# A nanobody against a DUF3887 protein

The surface this nanobody covers, on a DUF3887 domain-containing protein from Bacteroidota, combines strands bearing polar and nonpolar side chains with a largely hydrophobic helical patch. All structures and binding outcomes here are computed, not measured.

Target: MKKYGLQLILFTGLIFTLTQCQSAKKGEEFVNGFFIAIMNQNYEKAVDMIDLPAIGNSTDILQQVQLIGNNPINGQLKRFKKGMGFNTNIKNGVTTVELDYKLTYENGENVVHVVTRDKGDGFKIVSVQ

Starting nanobody: QVQLVESGGGLVQAGGSLRLSCAASGFTSSIRSTRWYRQAPGKEREWVAAIFSSNGSTYYADSVKGRFTISRDNAKNTVYLQMNSLKPEDTAVYYCNVGVGGGFALFPGYWGQGTQVTVSA

The two are predicted to dock like this:
């Protein structure tokens, strides 16, 4: 019983780790799609990918998305790359993926921290800072 | 009232070091991100370094990698920029920029007044 209990614990741990890896990959793919929409100037598609209730009512989301794509300091967004920082949390059927992205503009660069969340019905962007 | 105060700037010879501070006070929401920017005379403001509170990750512009280090002291609500091996091209006004709360804060309204760094040849 102790021998099989240890093997079950190790097997369960491997399944949990594999699930988190797949969730992180799906979250990254979703965030890549968000920046691709912005780079294509499809700002309405990018807004549709955002969890508007999570953002709060004081933000002009379309304007903020447009500023990510073309801002007065750096100009137009030219490319993006996922950074090294990430975190995945799965709790009560809700998956939260946090990623850092390097953004390369015409006249500079920046890095942003992105939080995306899947409540069981697909990922949405909940934060870009 | 909300304040960001940069300090630690000054005149230094090439090869020298300075440590800048960005002290935050009066914020009611947790600070999620702090960035350093700089603006040299006649040039656009450029991003230099970032630190994110959620994961502690630090990032640097290519021009300063290996020479600058960003860090945070949560007890003092202060972010530092340690600048080593300074070059004349690092001469600029350095600004900190703070994002609070959740949501979209990439261009927050919280900027400090800046601190001058001058690096002489």
């Amino acid at each position: 019983m102790k021998k099989y209990g240890l093997q079950l614990i190790l097997f369960t741990g491997l399944i949990f780790t594999l699930t988190q890896c797949q969730s992180a990959k799906k979250g990254e793919e979703f965030v890549n799609g968000f920046f691709i929409a912005i780079m294509n100037q499809n700002y309405e598609k990018a807004v549709d990918m955002i969890d508007l209730p999570a953002i709060g009512n004081s933000t002009d989301i379309l304007q903020q998305v447009q500023l990510i794509g073309n801002n007065p300091i750096n100009g137009q967004l030219k490319r993006f790359k996922k950074g090294m920082g990430f975190n995945t949390n799965i709790k009560n059927g809700v998956t939260t993926v946090e990623l850092d992205y390097k953004l390369t503009y015409e006249n500079g660069e920046n890095v942003v921290h992105v939080v995306t969340r899947d409540k069981g019905d697909g990922f949405k962007i909940v934060s870009v800072q | 009232q909300v304040q960001l105060v940069e300090s630690g700037g000054g005149l230094v010879q090439a090869g020298g070091s300075l440590r800048l501070s960005c002290a935050a006070s009066g914020f009611t929401s947790s600070i999620r991100s702090t960035r350093w920017y700089r603006q040299a005379p006649g040039k656009e403001r450029e991003w230099v370094a970032a630190i994110f509170s959620s994961n502690g990750s630090t990032y640097y512009a290519d021009s300063v990698k290996g020479r600058f280090t960003i860090s945070r002291d949560n007890a003092k609500n202060t972010v530092y920029l340690q600048m080593n091996s300074l070059k004349p091209e690092d001469t600029a006004v350095y600004y900190c920029n703070v994002g609070v709360g959740g949501g979209f804060a990439l261009f927050p309204g919280y900027w400090g007044q800046g601190t001058q760094v001058t690096v002489s040849a």

Numbering runs sequentially along each chain, not by an antibody scheme. Substitutions are always in the binder, and each mutant is compared with the incumbent, the best design so far.

## 1. What do R35M and S54I do?

In CDR1, Arg35 hydrogen-bonds to target Asn110 and the backbone of Val111 and Gln129. In CDR2, Ser54 bonds to target His113.

Prediction: Binding is much weaker, with no reliable pose. Neither nonpolar replacement can supply those bonds, a plausible cause.

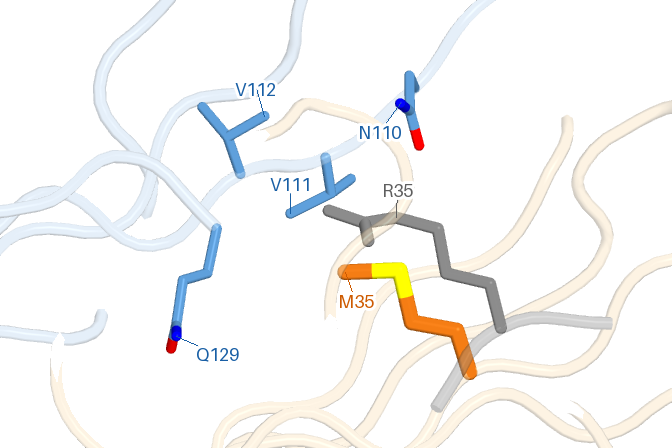
R35M near target Asn110, Val111 and Gln129, with the old side chain gray, the new orange and target residues blue. Throughout, dashed lines are the polar contacts of just the one model drawn; the text counts only contacts that most of the models share.

## 2. How do R35S and G101D compare?

Arg35 bonds to three target residues, while CDR3's Gly101 offers a backbone bond to target Gln129.

Prediction: Binding weakens. Ser35 has no lasting contact and Asp101 only grazes Gln129. Serine is probably too short to replace arginine.

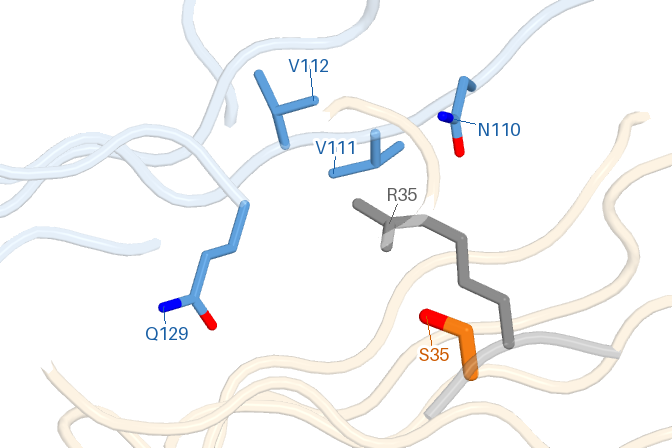
R35S near target Asn110, Val111 and Gln129.

## 3. What follows from F52V and G103S?

Phe52 in CDR2 lies against target Asp100, Val111, Val112 and His113. Gly103 in CDR3 bonds through its backbone to target Ser127 and Val128.

Prediction: The mutant binds far more weakly and cannot be placed confidently. Valine may cover too little surface, or serine may strain the loop.

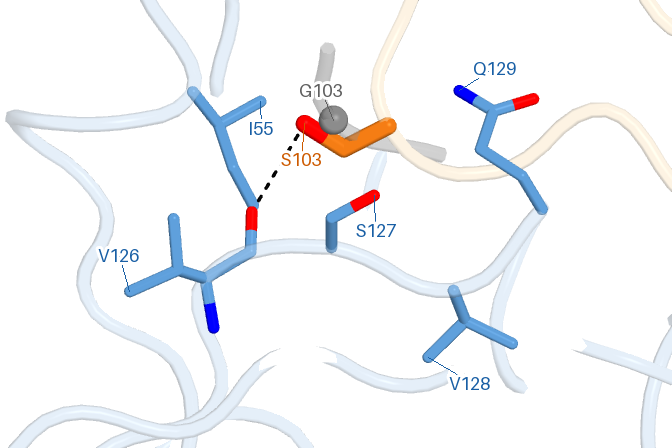
G103S near target Ser127, Val128 and Gln129.

## 4. What about S54R with N55A?

These CDR2 neighbors hydrogen-bond to the target, Ser54 to His113 and Asn55 to Asp100.

Prediction: Binding is weaker. Arg54 forms a salt bridge with target Glu98, but Ala55 makes no stable contact and binder Gly101 loses its bond. The losses may outweigh the new charge pair.

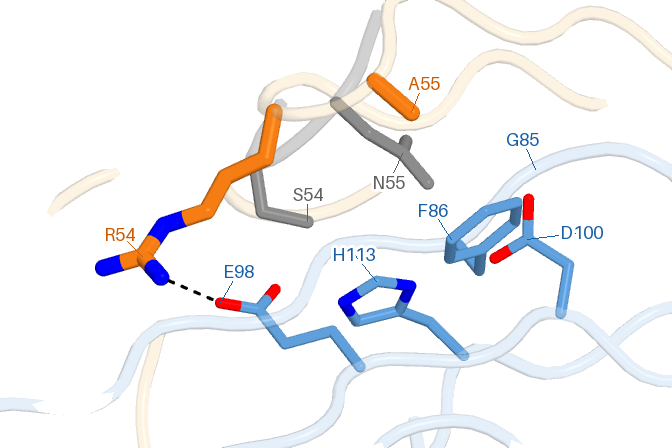
S54R and N55A near target Glu98, Asp100 and His113.

## 5. How do F104K and L106A fare?

In CDR3, Phe104 nestles among target Phe34, Ile50, Ile55, Gln64, Ile68, Ile125 and Val128. Leu106 touches target Val112.

Prediction: Much weaker binding results, without a dependable pose. Burying lysine's charge in that greasy pocket is likely costly, though the shortened residue 106 may contribute.

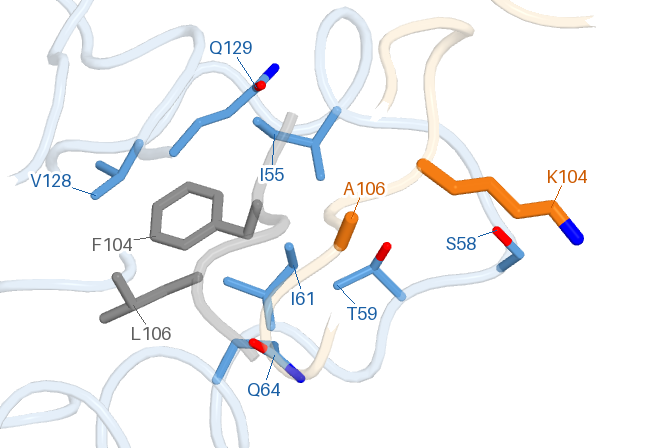
F104K and L106A, overlaid on the earlier pose, near target Ile55, Gln64 and Val128.

## 6. What happens with R35I and F107M?

Arg35 bonds to the target's strands, and CDR3's Phe107 rests on target Leu67 and Asn71.

Prediction: Binding is far weaker and the pose uncertain. Every mutant lacking Arg35 has so far lost ground, suggesting its bonds matter, although none changes it alone.

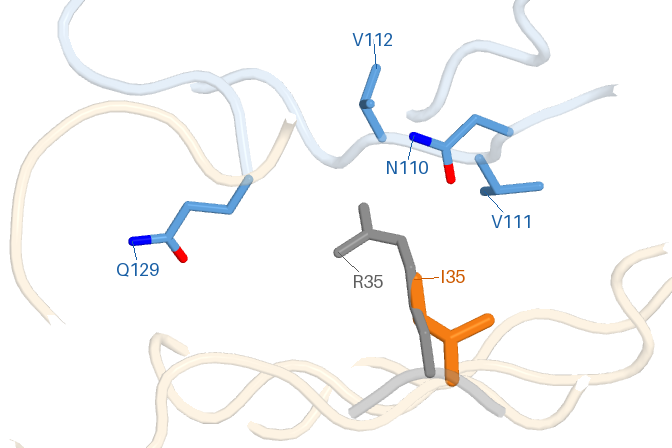
R35I near target Asn110, Val111 and Gln129.

## 7. And A105I with G109D?

In CDR3, Ala105 touches target Gln129 and shares a backbone bond with Val128. Gly109 has no consistent target partner.

Prediction: Binding is essentially unchanged, so the incumbent stays. Ile105 meets target Gln64 and Ile68 instead, and Asp109 finds no partner. New packing may merely offset lost contacts.

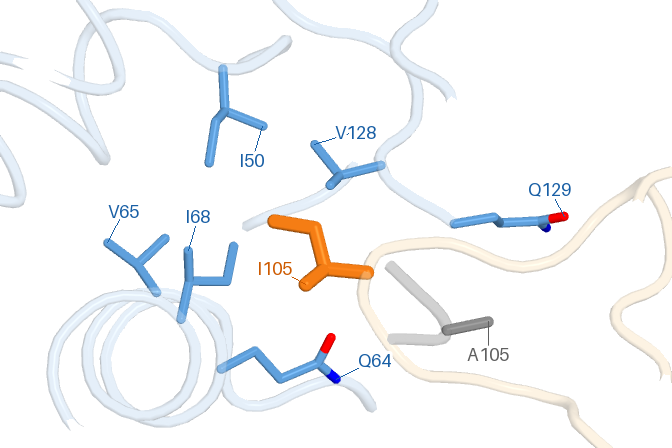
A105I near target Gln64, Ile68 and Val128.

## 8. What comes of Y59K and G102H?

Tyr59 in CDR2 covers target Asp100 and Val111, bonding to Asp100 and the Gly85 backbone. Gly102 in CDR3 brushes target Ser127 and Gln129.

Prediction: Binding becomes much weaker, with no trustworthy pose. Lysine could pair with Asp100 but lacks tyrosine's flat face, and histidine may crowd the loop.

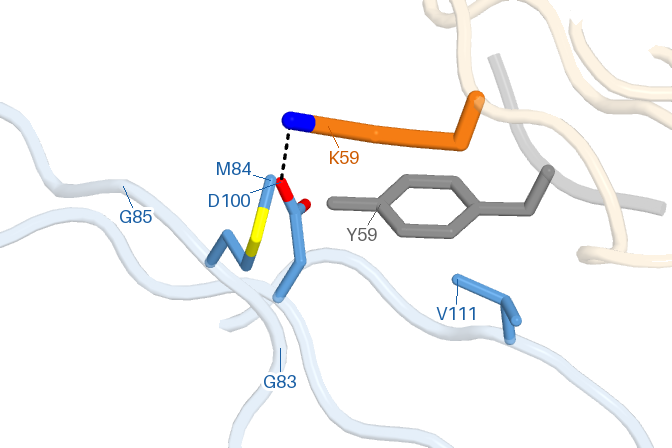
Y59K near target Gly85, Asp100 and Val111.

## 9. What do G101S and L106P do?

Gly101's backbone bonds to target Gln129, and Leu106 leans on target Val112.

Prediction: Binding is stronger, and this mutant becomes the incumbent. Ser101 makes no lasting contact, while Pro106 sits against target Val128 and Gln129. Binder Phe104 gains a backbone bond to target Gln64, although CDR2 loses some contacts. Proline may stiffen CDR3 in a useful shape, but the substitutions cannot be credited separately.

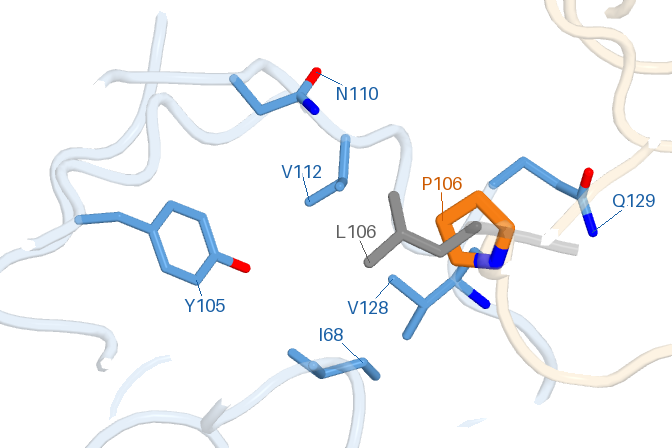
L106P near target Val112, Val128 and Gln129.

## 10. How do S33I and F104Y compare?

Ser33 in CDR1 touches target Gln129. Phe104 fills the hydrophobic pocket, now also reaching target Ile61, Val65 and Val126.

Prediction: Far weaker binding comes with an unresolved pose. The pocket may reject tyrosine's hydroxyl, or isoleucine may crowd Gln129.

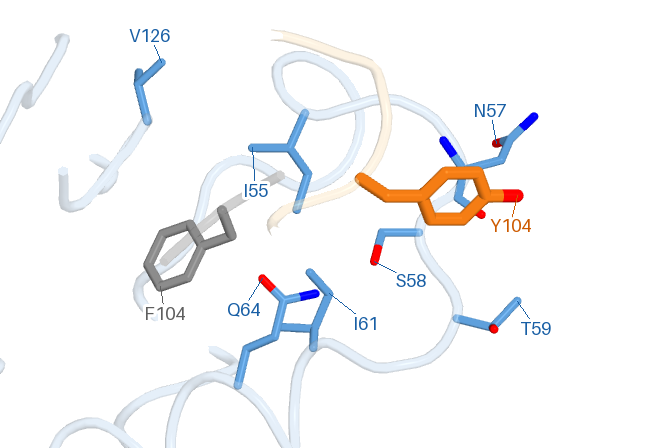
F104Y, overlaid on the earlier pose, near target Ile55, Ile61 and Gln64.

## 11. What if F104Y accompanies G102S?

Phe104 occupies the pocket, while Gly102 just skims target Ile55.

Prediction: This mutant binds much more weakly. Tyr104 bonds to the backbone of target Ile125 but loses Phe34, Val65, Val126 and Val128, and Ser102 holds no steady partner. With both tyrosine mutants faring badly, the hydroxyl probably disrupts the fit.

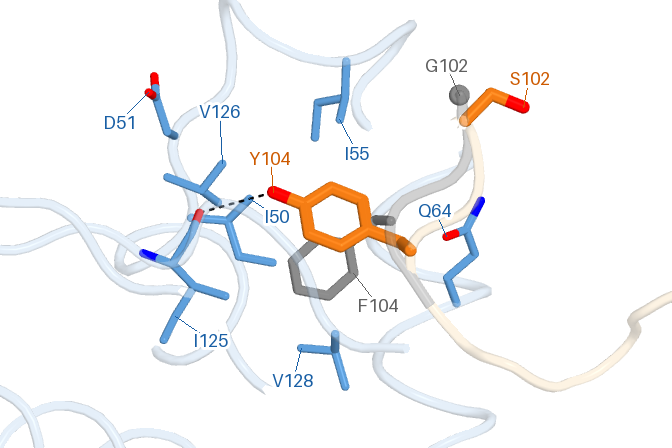
F104Y and G102S near target Ile50, Ile55, Ile125 and Val128.

## 12. What follows from N55T and G99P?

In the incumbent, Asn55 only grazes target Asp100 and His113, and CDR3's Gly99 grazes target Gln129.

Prediction: Binding weakens. Thr55 bonds to Asp100 and touches target Gly85 and Phe86, while Pro99 has no regular contact. These contacts do not explain the decline; proline may distort the base of CDR3.

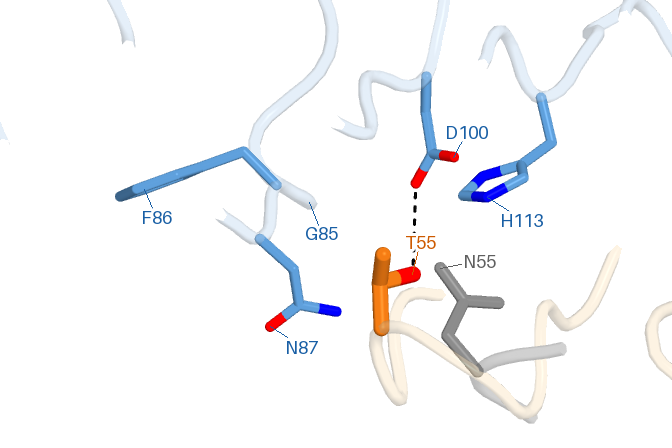
N55T near target Gly85, Phe86 and Asp100.

## 13. What about S54R with G102S?

Ser54 hydrogen-bonds to target His113, and Gly102 lightly touches target Ile55.

Prediction: Stronger binding makes this the new incumbent. Arg54 forms a salt bridge with target Glu98 and lies along His113 and Val115, despite the like charge of nearby Arg117. Binder Asn55 regains its bond to target Asp100, and Ser102 still only skims Ile55. Set beside mutant 4, this suggests Arg54 helps when Asn55 remains, though the other substitutions differ too.

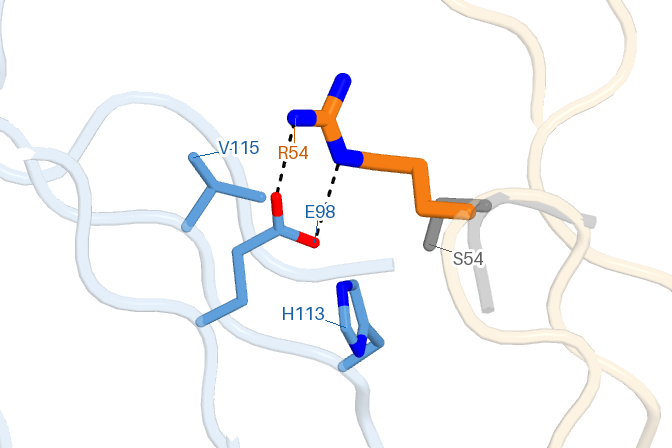
S54R near target Glu98, His113 and Val115.

## 14. How do F52Y and A105I fare?

Phe52 spans target Asp100 and Val111 through His113. Ala105 now touches target Ile68 and bonds through its backbone to Gln64.

Prediction: Binding is much weaker. Tyr52 bonds to the backbone of Val111 and His113 but packs only against His113. Ile105 touches target Gln64, Leu67 and Ile68 without the backbone bond. Its earlier tolerance casts suspicion on tyrosine, although CDR3 has since changed.

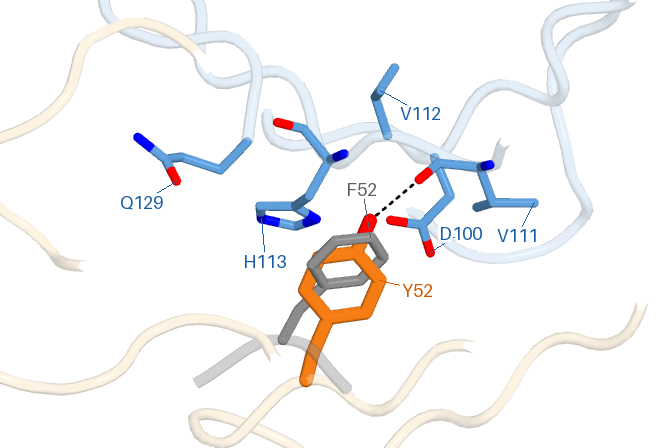
F52Y near target Asp100, Val111 and His113.

## 15. What happens with R35K and Y59L?

Arg35 bonds to target Asn110, Val111 and Gln129. Tyr59 covers target Asp100 and Val111 and bonds to Asp100.

Prediction: The result is far weaker binding. Lys35 keeps only the Val111 bond, and Leu59 packs without bonding. Preserving charge and bulk seems insufficient without arginine's branched donor group and tyrosine's hydroxyl.

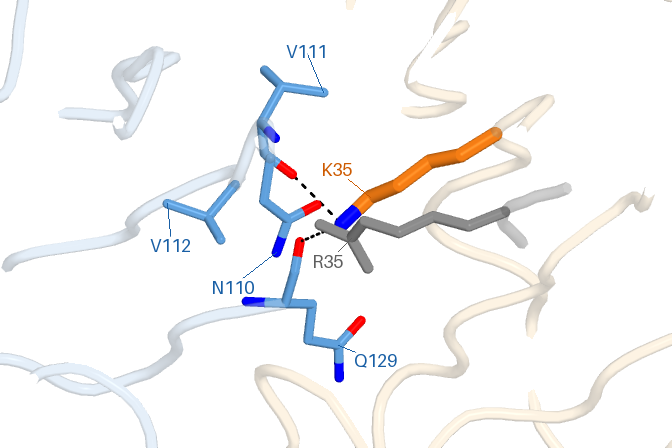
R35K near target Asn110, Val111 and Gln129.

## 16. What comes of V100L and P106Y?

In CDR3, Val100's backbone bonds to target Gln129, and Pro106 rests against target Val128 and Gln129.

Prediction: Binding weakens sharply. Leu100 keeps its bond, and Tyr106 bonds to target Asn110 and the Val128 backbone, yet CDR2 loses packing on target Asp100 and His113. The larger side chains may shift the whole binder.

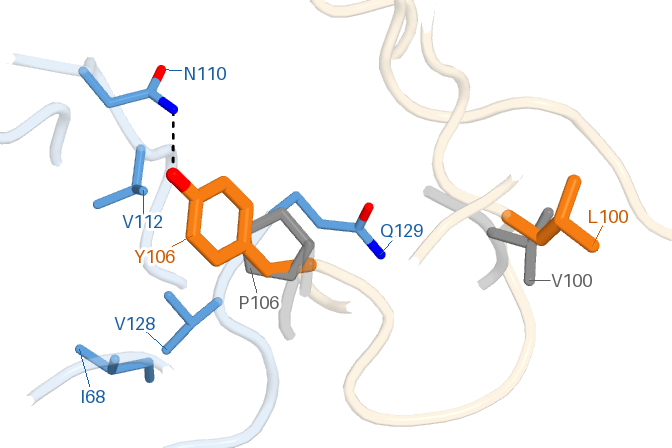
P106Y and V100L near target Asn110, Val128 and Gln129.

## 17. And A105R with F107R?

Ala105 contacts target Gln64 and Ile68, while Phe107 lies on target Leu67 and Ile68.

Prediction: Binding is far weaker. Arg105 makes only glancing contacts, Arg107 has no stable partner, and binder Arg35 loses its bond to target Asn110. Charged side chains probably suit this hydrophobic helix face poorly.

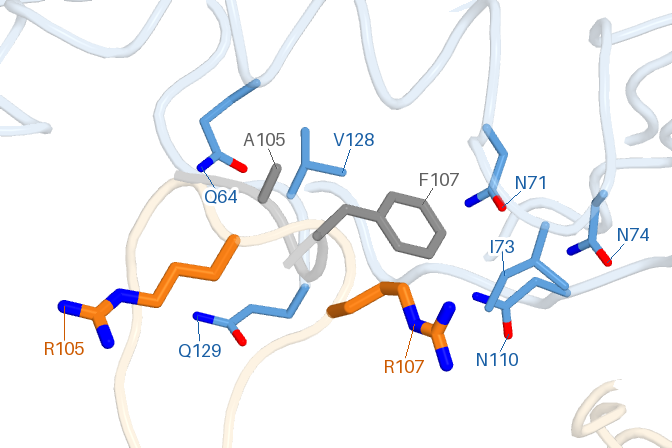
F107R and A105R near target Gln64, Asn71 and Val128.

## What does this target want?

The best design is mutant 13, carrying S54R, G101S, G102S and L106P. It has a confidently modelled interface and much stronger predicted binding than the start.

Final nanobody: QVQLVESGGGLVQAGGSLRLSCAASGFTSSIRSTRWYRQAPGKEREWVAAIFSRNGSTYYADSVKGRFTISRDNAKNTVYLQMNSLKPEDTAVYYCNVGVSSGFAPFPGYWGQGTQVTVSA

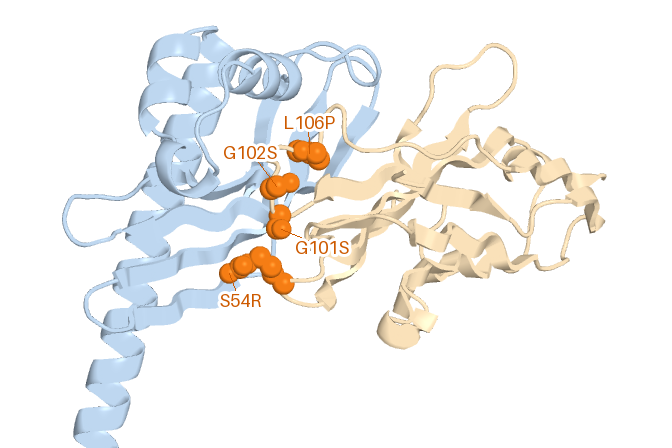
The final complex, with the target pale blue, the binder pale orange and substituted side chains as orange spheres.

Because substitutions come in pairs, preferences at single positions remain inferences. In CDR3, the predictions favor Phe104 in the hydrophobic pocket, small Ala105 and aromatic Phe107 against the helix, and Pro106 beside target Val128 and Gln129.

On the strands, they favor Arg35 bonding to target Asn110 and nearby backbone, with binder Phe52 and Tyr59 covering target Asp100 and Val111. Arg54 supplies a positive partner for target Glu98, with Asn55 alongside to bond to target Asp100 and His113.

They disfavor charge in the pocket or on the helix face, added hydroxyls at binder positions 52 and 104, and replacing Arg35, even with lysine. A new hydrogen bond often accompanies weaker predicted binding when existing packing is lost.